Designing a minibinder against thioredoxin

The target is thioredoxin, a small redox protein: MYTELTEDTLQNIVNDNEKVVVQYGATWCGNCRIMKPKFKKLAAENEEIPFLYVDAEKLPESRKLATVDNLPTFAIFKNGELVNQVQSNQAESLINLFNELH

The starting design is a helical minibinder of 92 residues: DRERVRILKRIALQFIERLIRIADELISRMEGEEARRRVKFLRRNLEKEQRRLEEIDDEDDEEEAEIMLEWFYDAFEALEAMLERLAEAARQ

Co-folded model of the target and the binder:
């Protein structure tokens, strides 16, 4: 299920869910705008898993759960811990990252 | 529509180049490391977007060009948001 996170609570969500997928972005990030539909499509195909869009400037504590030096950054969490992340503009990279949760 | 994509690509690249120059000027004038680090983050994003735009093939067929035109509307909105963000950084 796709959700845009509005409160700085990602840590609670990753602790409460077995699997979580995150796109870190920002409104001024053009590549983030391009990747968002691809992220939403993957979320629609996997409705049982939380897919969260996180603004990396507005939600600094949630940003700290990964290494966000560029945008977009995609991260996968399992059982409260970061499994892996990728900084990419390609849907293939997002899909490959997601497949690491299986 | 190929000609329109070529024109929009040139305009977007010119816009990005100006935004990068603005970011560089801010970085050179800022006294705070935290403030400078934030503008460097914005600058890295602009460089990444510049590289992506440079990869767009001007010689794509007409059908692909129409898809690209809609893409450029989103890109210009992001660039305008970046200009506003840099202006906010300049006031701090």
């Amino acid at each position: 299920m796709y959700t845009e996170l509005t409160e700085d609570t990602l840590q609670n969500i990753v602790n409460d869910n077995e699997k979580v997928v995150v796109q870190y972005g920002a409104t001024w990030c053009g590549n983030c705008r391009i990747m968002k539909p691809k992220f939403k499509k993957l979320a629609a195909e996997n409705e049982e898993i939380p897919f969260l869009y996180v603004d990396a400037e507005k939600l600094p504590e949630s940003r700290k759960l990964a290494t966000v030096d560029n945008l977009p950054t995609f991260a996968i969490f399992k059982n409260g811990e970061l499994v892996n992340q990728v900084q990419s503009n390609q849907a293939e990279s997002l899909i490959n990252l997601f497949n690491e949760l299986h | 529509d190929r000609e329109r994509v070529r024109i929009l690509k040139r305009i977007a690249l010119q816009f990005i180049e100006r935004l990068i120059r603005i970011a560089d000027e801010l970085i050179s004038r800022m006294e705070g490391e935290e403030a400078r680090r934030r503008v460097k983050f914005l600058r890295r994003n602009l460089e990444k977007e510049q590289r992506r735009l440079e990869e767009i093939d001007d010689e794509d067929d007409e059908e692909e060009a129409e898809i690209m035109l809609e893409w450029f509307y989103d890109a210009f909105e992001a660039l305008e948001a970046m200009l506003e963000r840099l202006a906010e950084a300049a006031r701090q």

The site centres on the target's Trp28, in a loop with Thr27 and Cys29. A helix follows, carrying Gly30, Asn31, Arg33 and Ile34, and nearby lie Glu57, Arg63 and a loop from Val68 to Pro72. The binder meets this surface with its second and third helices, gathering its own Phe41, Leu42, Asn45, Ala81, Met82 and Arg85 around the tryptophan.

All structures and outcomes here are computed predictions, and real binding may differ. Each round makes one or more replacements in the best design so far and is judged against it.

Is Ala78Glu+Ala87Gln predicted to strengthen or weaken binding? It is predicted to weaken it greatly. On the binder's third helix, Ala78 rests against the target's Arg33, while Ala87 has no lasting contact. A glutamate might seem a natural partner for arginine, but the variant cannot be placed reliably on the target, and we cannot separate the two replacements. We keep the starting design.

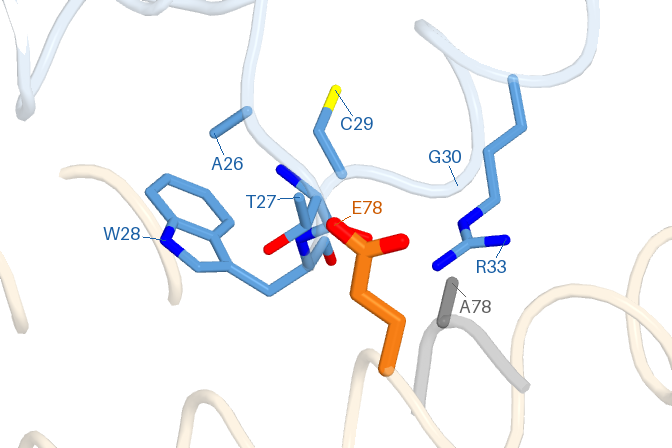
Ala78Glu laid onto the earlier pose, with the old side chain gray, the new one orange and target residues, including Trp28 and Arg33, blue. These views use one predicted model apiece and draw its polar contacts as dashes; some don't hold up in repeat predictions, and the text doesn't count them.

Is the binder expected to bind better with Arg44Gln+Ala78Trp? No, far worse. The binder's Arg44, on the second helix, hydrogen bonds to the backbone of the target's Asp69. Glutamine has a shorter reach, and tryptophan needs much more room than the alanine beside the target's Arg33. Either could be why no dependable bound arrangement emerges.

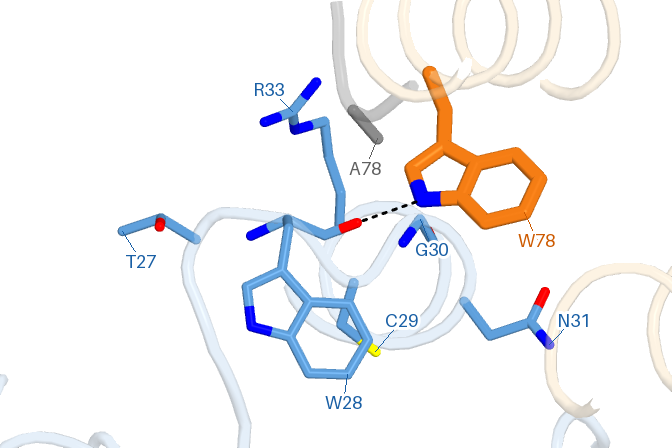
Ala78Trp beside the target's Trp28, Gly30 and Arg33.

Should we expect Phe41Gln+Glu49Tyr to be favourable or unfavourable for binding? The prediction is strongly unfavourable. Both sit on the binder's second helix, where Phe41 lies against the target's Trp28, Arg63, Asp69, Asn70 and Leu71, and Glu49 hydrogen bonds to the backbone of the target's Gly30. Afterwards the binder's placement is uncertain. Losing a ring that spans two loops is plausibly costly, though the tyrosine may share the blame.

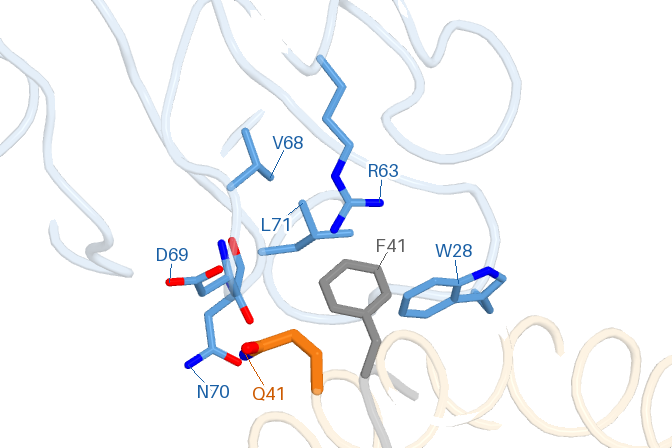
Phe41Gln laid onto the earlier pose, among the target's Trp28, Arg63, Asp69 and Leu71.

What is the verdict on Asn45Thr: tighter, looser or the same? Predicted binding is looser. The binder's Asn45, on the second helix, leans on the target's Trp28. Threonine keeps that contact, touches the target's Leu71 and hydrogen bonds to its backbone. Neighbouring residues gain contacts too, while the binder's Trp71 leaves the target's Ile34. These contacts do not readily explain the decline, and the starting design stays.

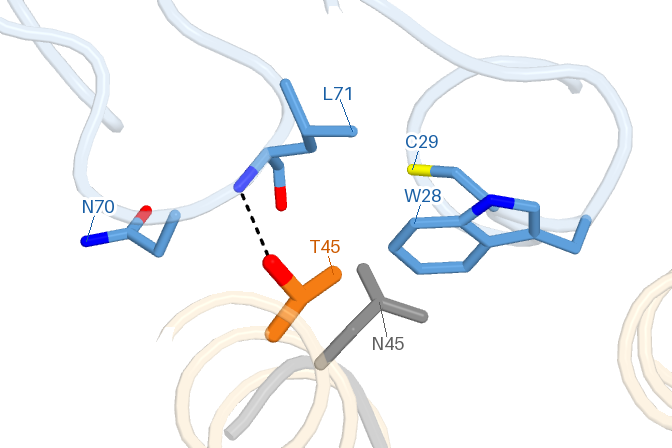
Asn45Thr with the target's Trp28, Cys29, Asn70 and Leu71.

Does Phe72His strengthen binding? No, modelled binding becomes much weaker. The binder's Phe72, on the third helix, has no persistent target contact in the starting design, yet the histidine variant finds no convincing position. Perhaps the nonpolar ring supports the binder's own packing, but the contacts cannot tell us.

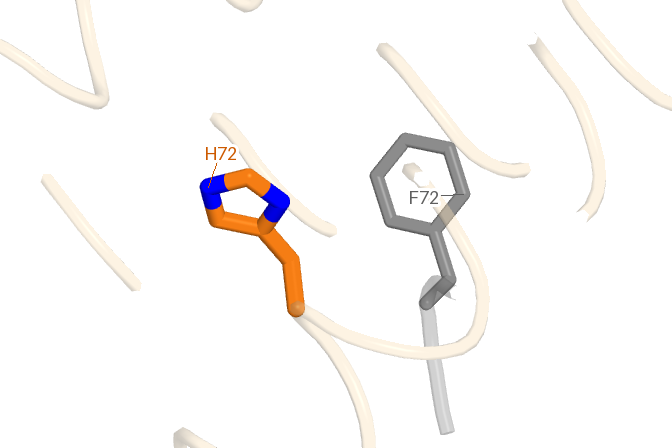
Phe72His laid onto the earlier pose, with no target residue near enough to draw.

Is Asp74Ala predicted to strengthen or weaken binding? It is predicted to weaken it sharply. The binder's Asp74, also on the third helix, only grazes the target's Arg33, and alanine makes no lasting contact. So faint an interaction does not account for so large a loss.

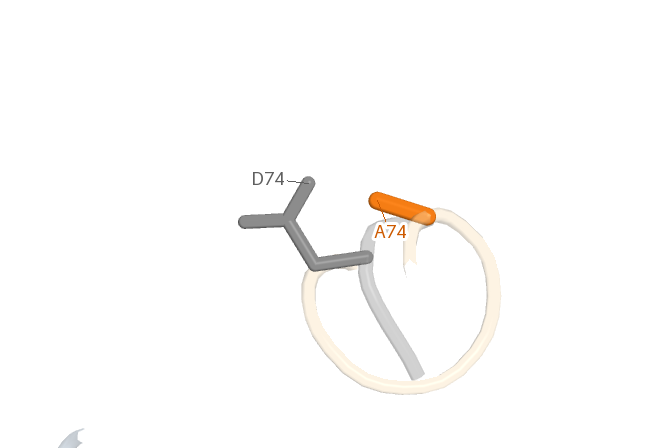
Asp74Ala with the old binder laid onto the new pose and no target residue near enough to draw.

Does the binder hold the target better with Glu49Asp? No, it is predicted to bind worse. The shorter acid keeps the hydrogen bond to the target's Gly30 backbone, settles against that glycine, and bonds to both backbone and side chain of the target's Asn31. Elsewhere, however, the binder's Glu77 loses its salt bridge to the target's Arg33, and the binder's Ala81 and Arg85 leave the target's Trp28. The local gain may come at the third helix's expense.

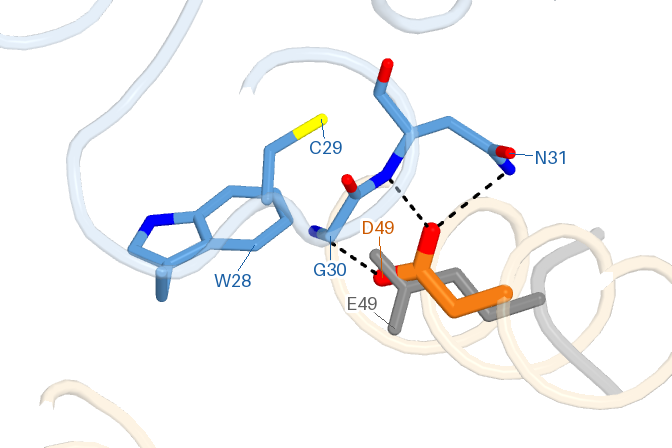
Glu49Asp beside the target's Trp28, Cys29, Gly30 and Asn31.

Is Ala78Glu alone favourable or unfavourable for binding? It is computed to be unfavourable. Where alanine touches the target's Arg33, glutamate hydrogen bonds to the target's Thr27, and the binder shifts. Some contacts form, but the binder's Trp71, Glu77 and Ala81 lose their respective target partners, Ile34, Arg33 and Trp28. This version of the interface seems to accept the acid only by rearranging. The starting design remains the best design so far.

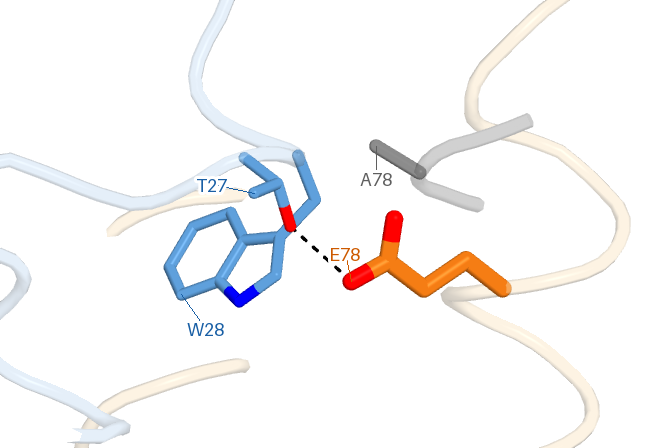
Ala78Glu near the target's Thr27 and Trp28, with the old binder laid onto the new pose.

Does Asn45Thr+Glu49Asp give tighter, looser or the same binding? Tighter, in the prediction. The binder's Thr45 extends asparagine's contact with the target's Trp28 to Cys29 and Leu71, and bonds to the Leu71 backbone. One helical turn away, the binder's Asp49 holds the target's Asn31 as well as Gly30. The binder's Lys48 gives up its own bond to that leucine's backbone and gains contacts with the target's Asn31 and Asn70.

Each replacement alone is a setback, so the gain belongs to the pair. Perhaps two compact side chains let the helix seat itself in a way that neither permits alone. We carry both forward.

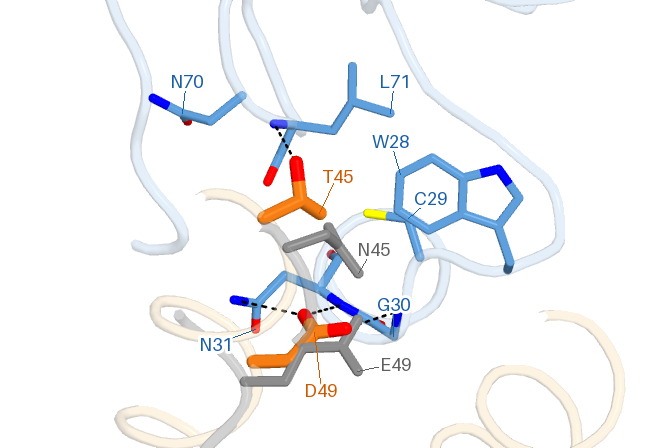
Asn45Thr+Glu49Asp against the target's Trp28, Gly30, Asn31 and Leu71.

Does Arg44Leu+Leu79Met strengthen binding? No, it is expected to weaken it. The binder's Arg44 lies along the target's Asp69 and bonds to its backbone; leucine's side chain cannot make that bond and merely brushes the loop. On the binder's third helix, Leu79 presses on the target's Trp28, which methionine hardly reaches. Either loss could matter, and we keep neither replacement.

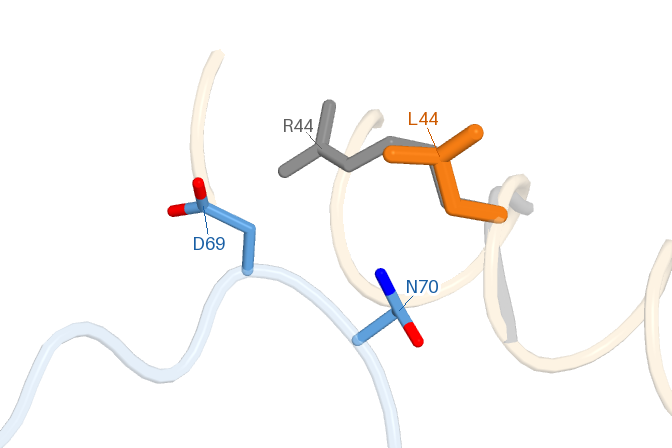
Arg44Leu beside the target's Asp69 and Asn70.

Is Trp71Glu predicted to strengthen or weaken binding? It is predicted to strengthen it. The binder's Trp71, on the third helix, rests on the target's Arg33 and Ile34. Glutamate gives up the isoleucine but stays against the arginine and forms a salt bridge with it. A complementary charge appears to suit this spot better than a large ring, and Glu71 joins the best design so far.

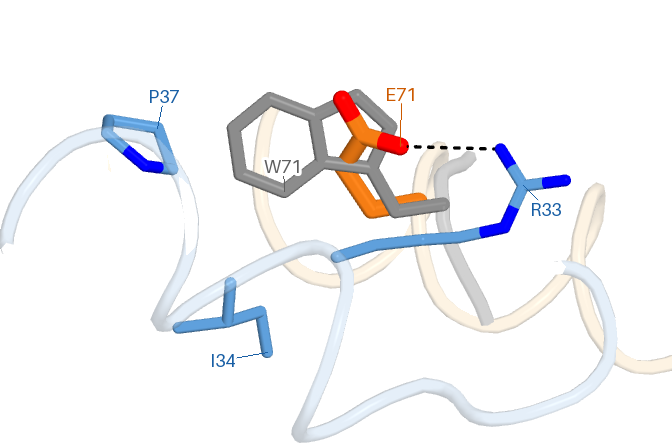
Trp71Glu with the target's Arg33, Ile34 and Pro37.

Does the binder bind better with Ile7Arg+Ala78Ile? Yes, predicted binding improves. Position 7, on the binder's first helix, has no lasting target contact before or after. The binder's Ala78 by now touches the target's Trp28, and isoleucine covers both that ring and the adjacent Thr27. The binder's Phe41 also gains the target's Glu57. Fuller packing is a plausible cause, but neither replacement is tested alone. Both go forward.

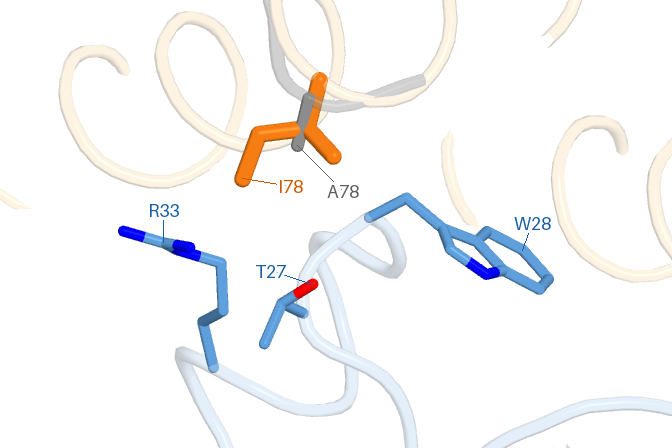
Ala78Ile beside the target's Thr27, Trp28 and Arg33.

Is Leu42Ile+Ala75Asp favourable or unfavourable for binding? It is predicted to be very unfavourable. Either side chain at binder position 42 touches the target's Trp28. On the third helix, aspartate keeps alanine's contacts with the target's Trp28 and Cys29, adding a bond to the Gly30 backbone and a salt bridge to Arg33. But the binder's Asp49 loses its bond to that same glycine, and its Thr45 and Lys48 lose contacts with the target's Cys29 and Asn31, respectively. The two acids may compete for one site, though the isoleucine could also contribute. We drop the pair.

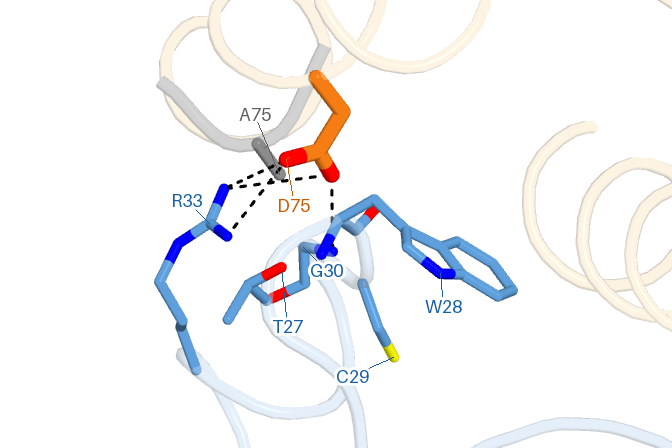
Ala75Asp among the target's Trp28, Cys29, Gly30 and Arg33.

What about Thr45Phe+Lys48His: tighter, looser or the same? Computed binding is far looser. Phenylalanine still touches the target's Trp28 and Leu71, and reaches Asn70, but lacks threonine's Cys29 contact and backbone bond. Histidine keeps lysine's hydrogen bonds to the target's Asn31 and Asn70 but no longer lies against the latter. Despite gains elsewhere, the binder's Phe41 leaves the target's Glu57, Arg63 and Asp69, which suggests that added bulk displaces the second helix. Neither replacement stays.

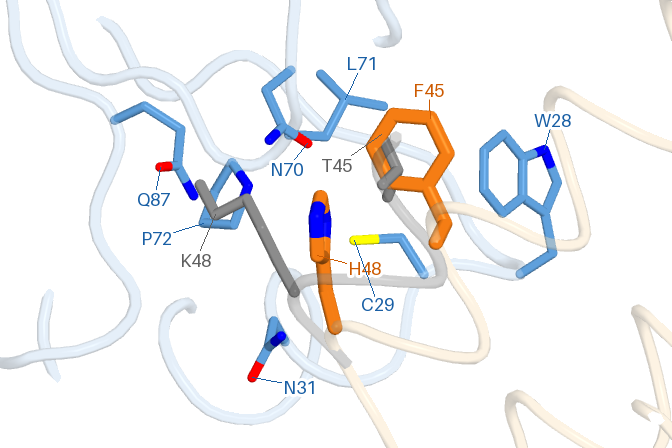
Thr45Phe+Lys48His with the target's Trp28, Asn31, Asn70 and Leu71.

Does Ile16Val+Ile78Glu strengthen binding? No, predicted binding stays about the same. Position 16, on the binder's first helix, makes no regular target contact either way. The binder's Glu78 preserves isoleucine's packing on the target's Thr27 and Trp28, adding a hydrogen bond to Thr27 and a salt bridge to Arg33. The cost of stripping water from a charge may offset those bonds. Glutamate here hurts the starting design, so its effect seems to depend on its surroundings. The best design so far is unchanged.

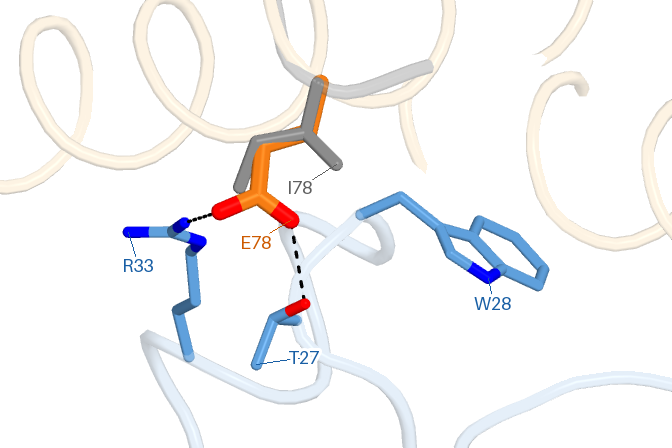
Ile78Glu beside the target's Thr27, Trp28 and Arg33.

Is Leu42Met predicted to strengthen or weaken binding? Neither; the prediction hardly moves. Both nonpolar side chains reach from the second helix to the target's Trp28, apparently doing the same job. A new bond from the binder's Lys48 to the target's Pro72 backbone brings no clear benefit, and leucine stays.

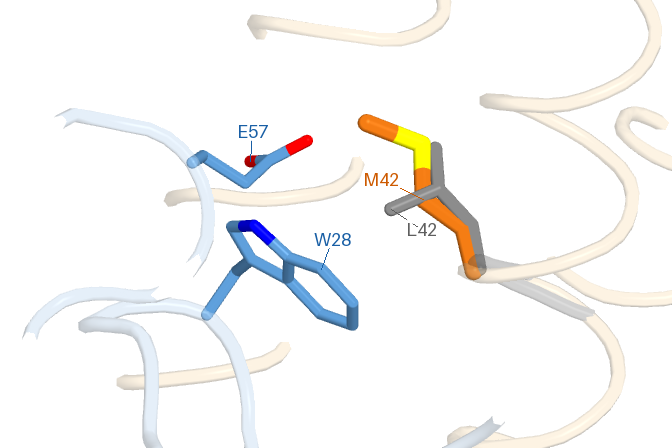
Leu42Met near the target's Trp28 and Glu57.

Does the binder bind better with Arg52Gln+Asp74Ser? No, it is expected to bind about as well. At position 52 of the binder's second helix, glutamine lies on the target's Asn31 as arginine does, while serine, like aspartate, only skims the target's Arg33. Neither charge looks essential when the two go together, which cautions against blaming the Asp74Ala result simply on lost charge. The pair is not adopted.

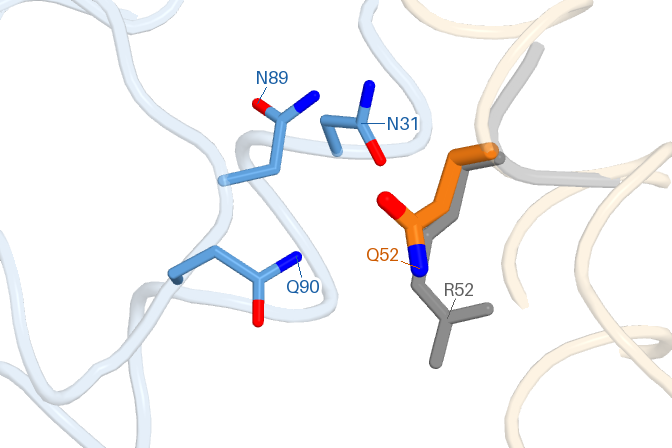
Arg52Gln with the target's Asn31, Asn89 and Gln90.

The best design overall carries Ile7Arg+Asn45Thr+Glu49Asp+Trp71Glu+Ala78Ile. It is predicted to bind far better than the start, with a confidently modelled interface, and reads: DRERVRRLKRIALQFIERLIRIADELISRMEGEEARRRVKFLRRTLEKDQRRLEEIDDEDDEEEAEIMLEEFYDAFEILEAMLERLAEAARQ

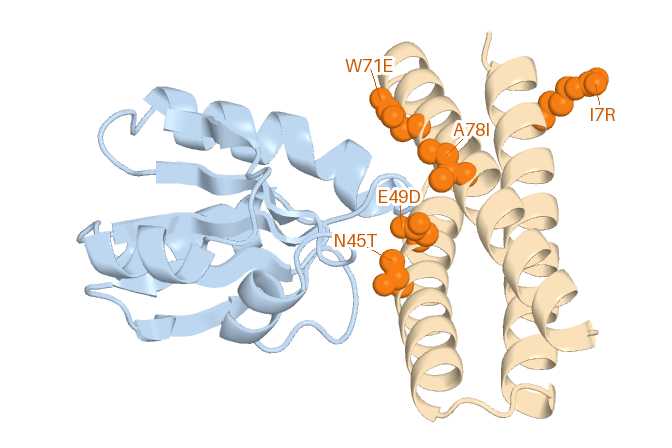
The whole final complex, with the target pale blue, the binder pale orange and side chains that differ from the start as orange spheres.

What, then, does thioredoxin want from a binder? The predictions favour a largely nonpolar cradle for its Trp28, built from the binder's Phe41, Leu42, Thr45, Ala75, Ile78, Leu79 and Met82, with the Phe41 ring also spanning to the target's Asp69 to Leu71 stretch. Methionine serves about equally at binder position 42, and glutamate appears tolerable at 78 in the improved interface.

Around that cradle, they favour polar groups that meet the target's backbone: the binder's Arg44 to the target's Asp69, its Thr45 to the target's Leu71, and its Asp49 to the target's Gly30 and Asn31, with the threonine and aspartate introduced together. Along the target's helix, they favour an acid at binder position 71 facing Arg33, and the binder's Met68 and Phe72 cover the target's Ile34.

They argue against histidine at binder position 72 and alanine at 74, for reasons that remain unclear. With less certainty, since these replacements come in pairs, they also discourage large rings at 45, 49 or 78, an acid at 75, and giving up Phe41 or Arg44. Above all, they favour side chains that fit together around the target's Trp28 without pulling their neighbours off its backbone.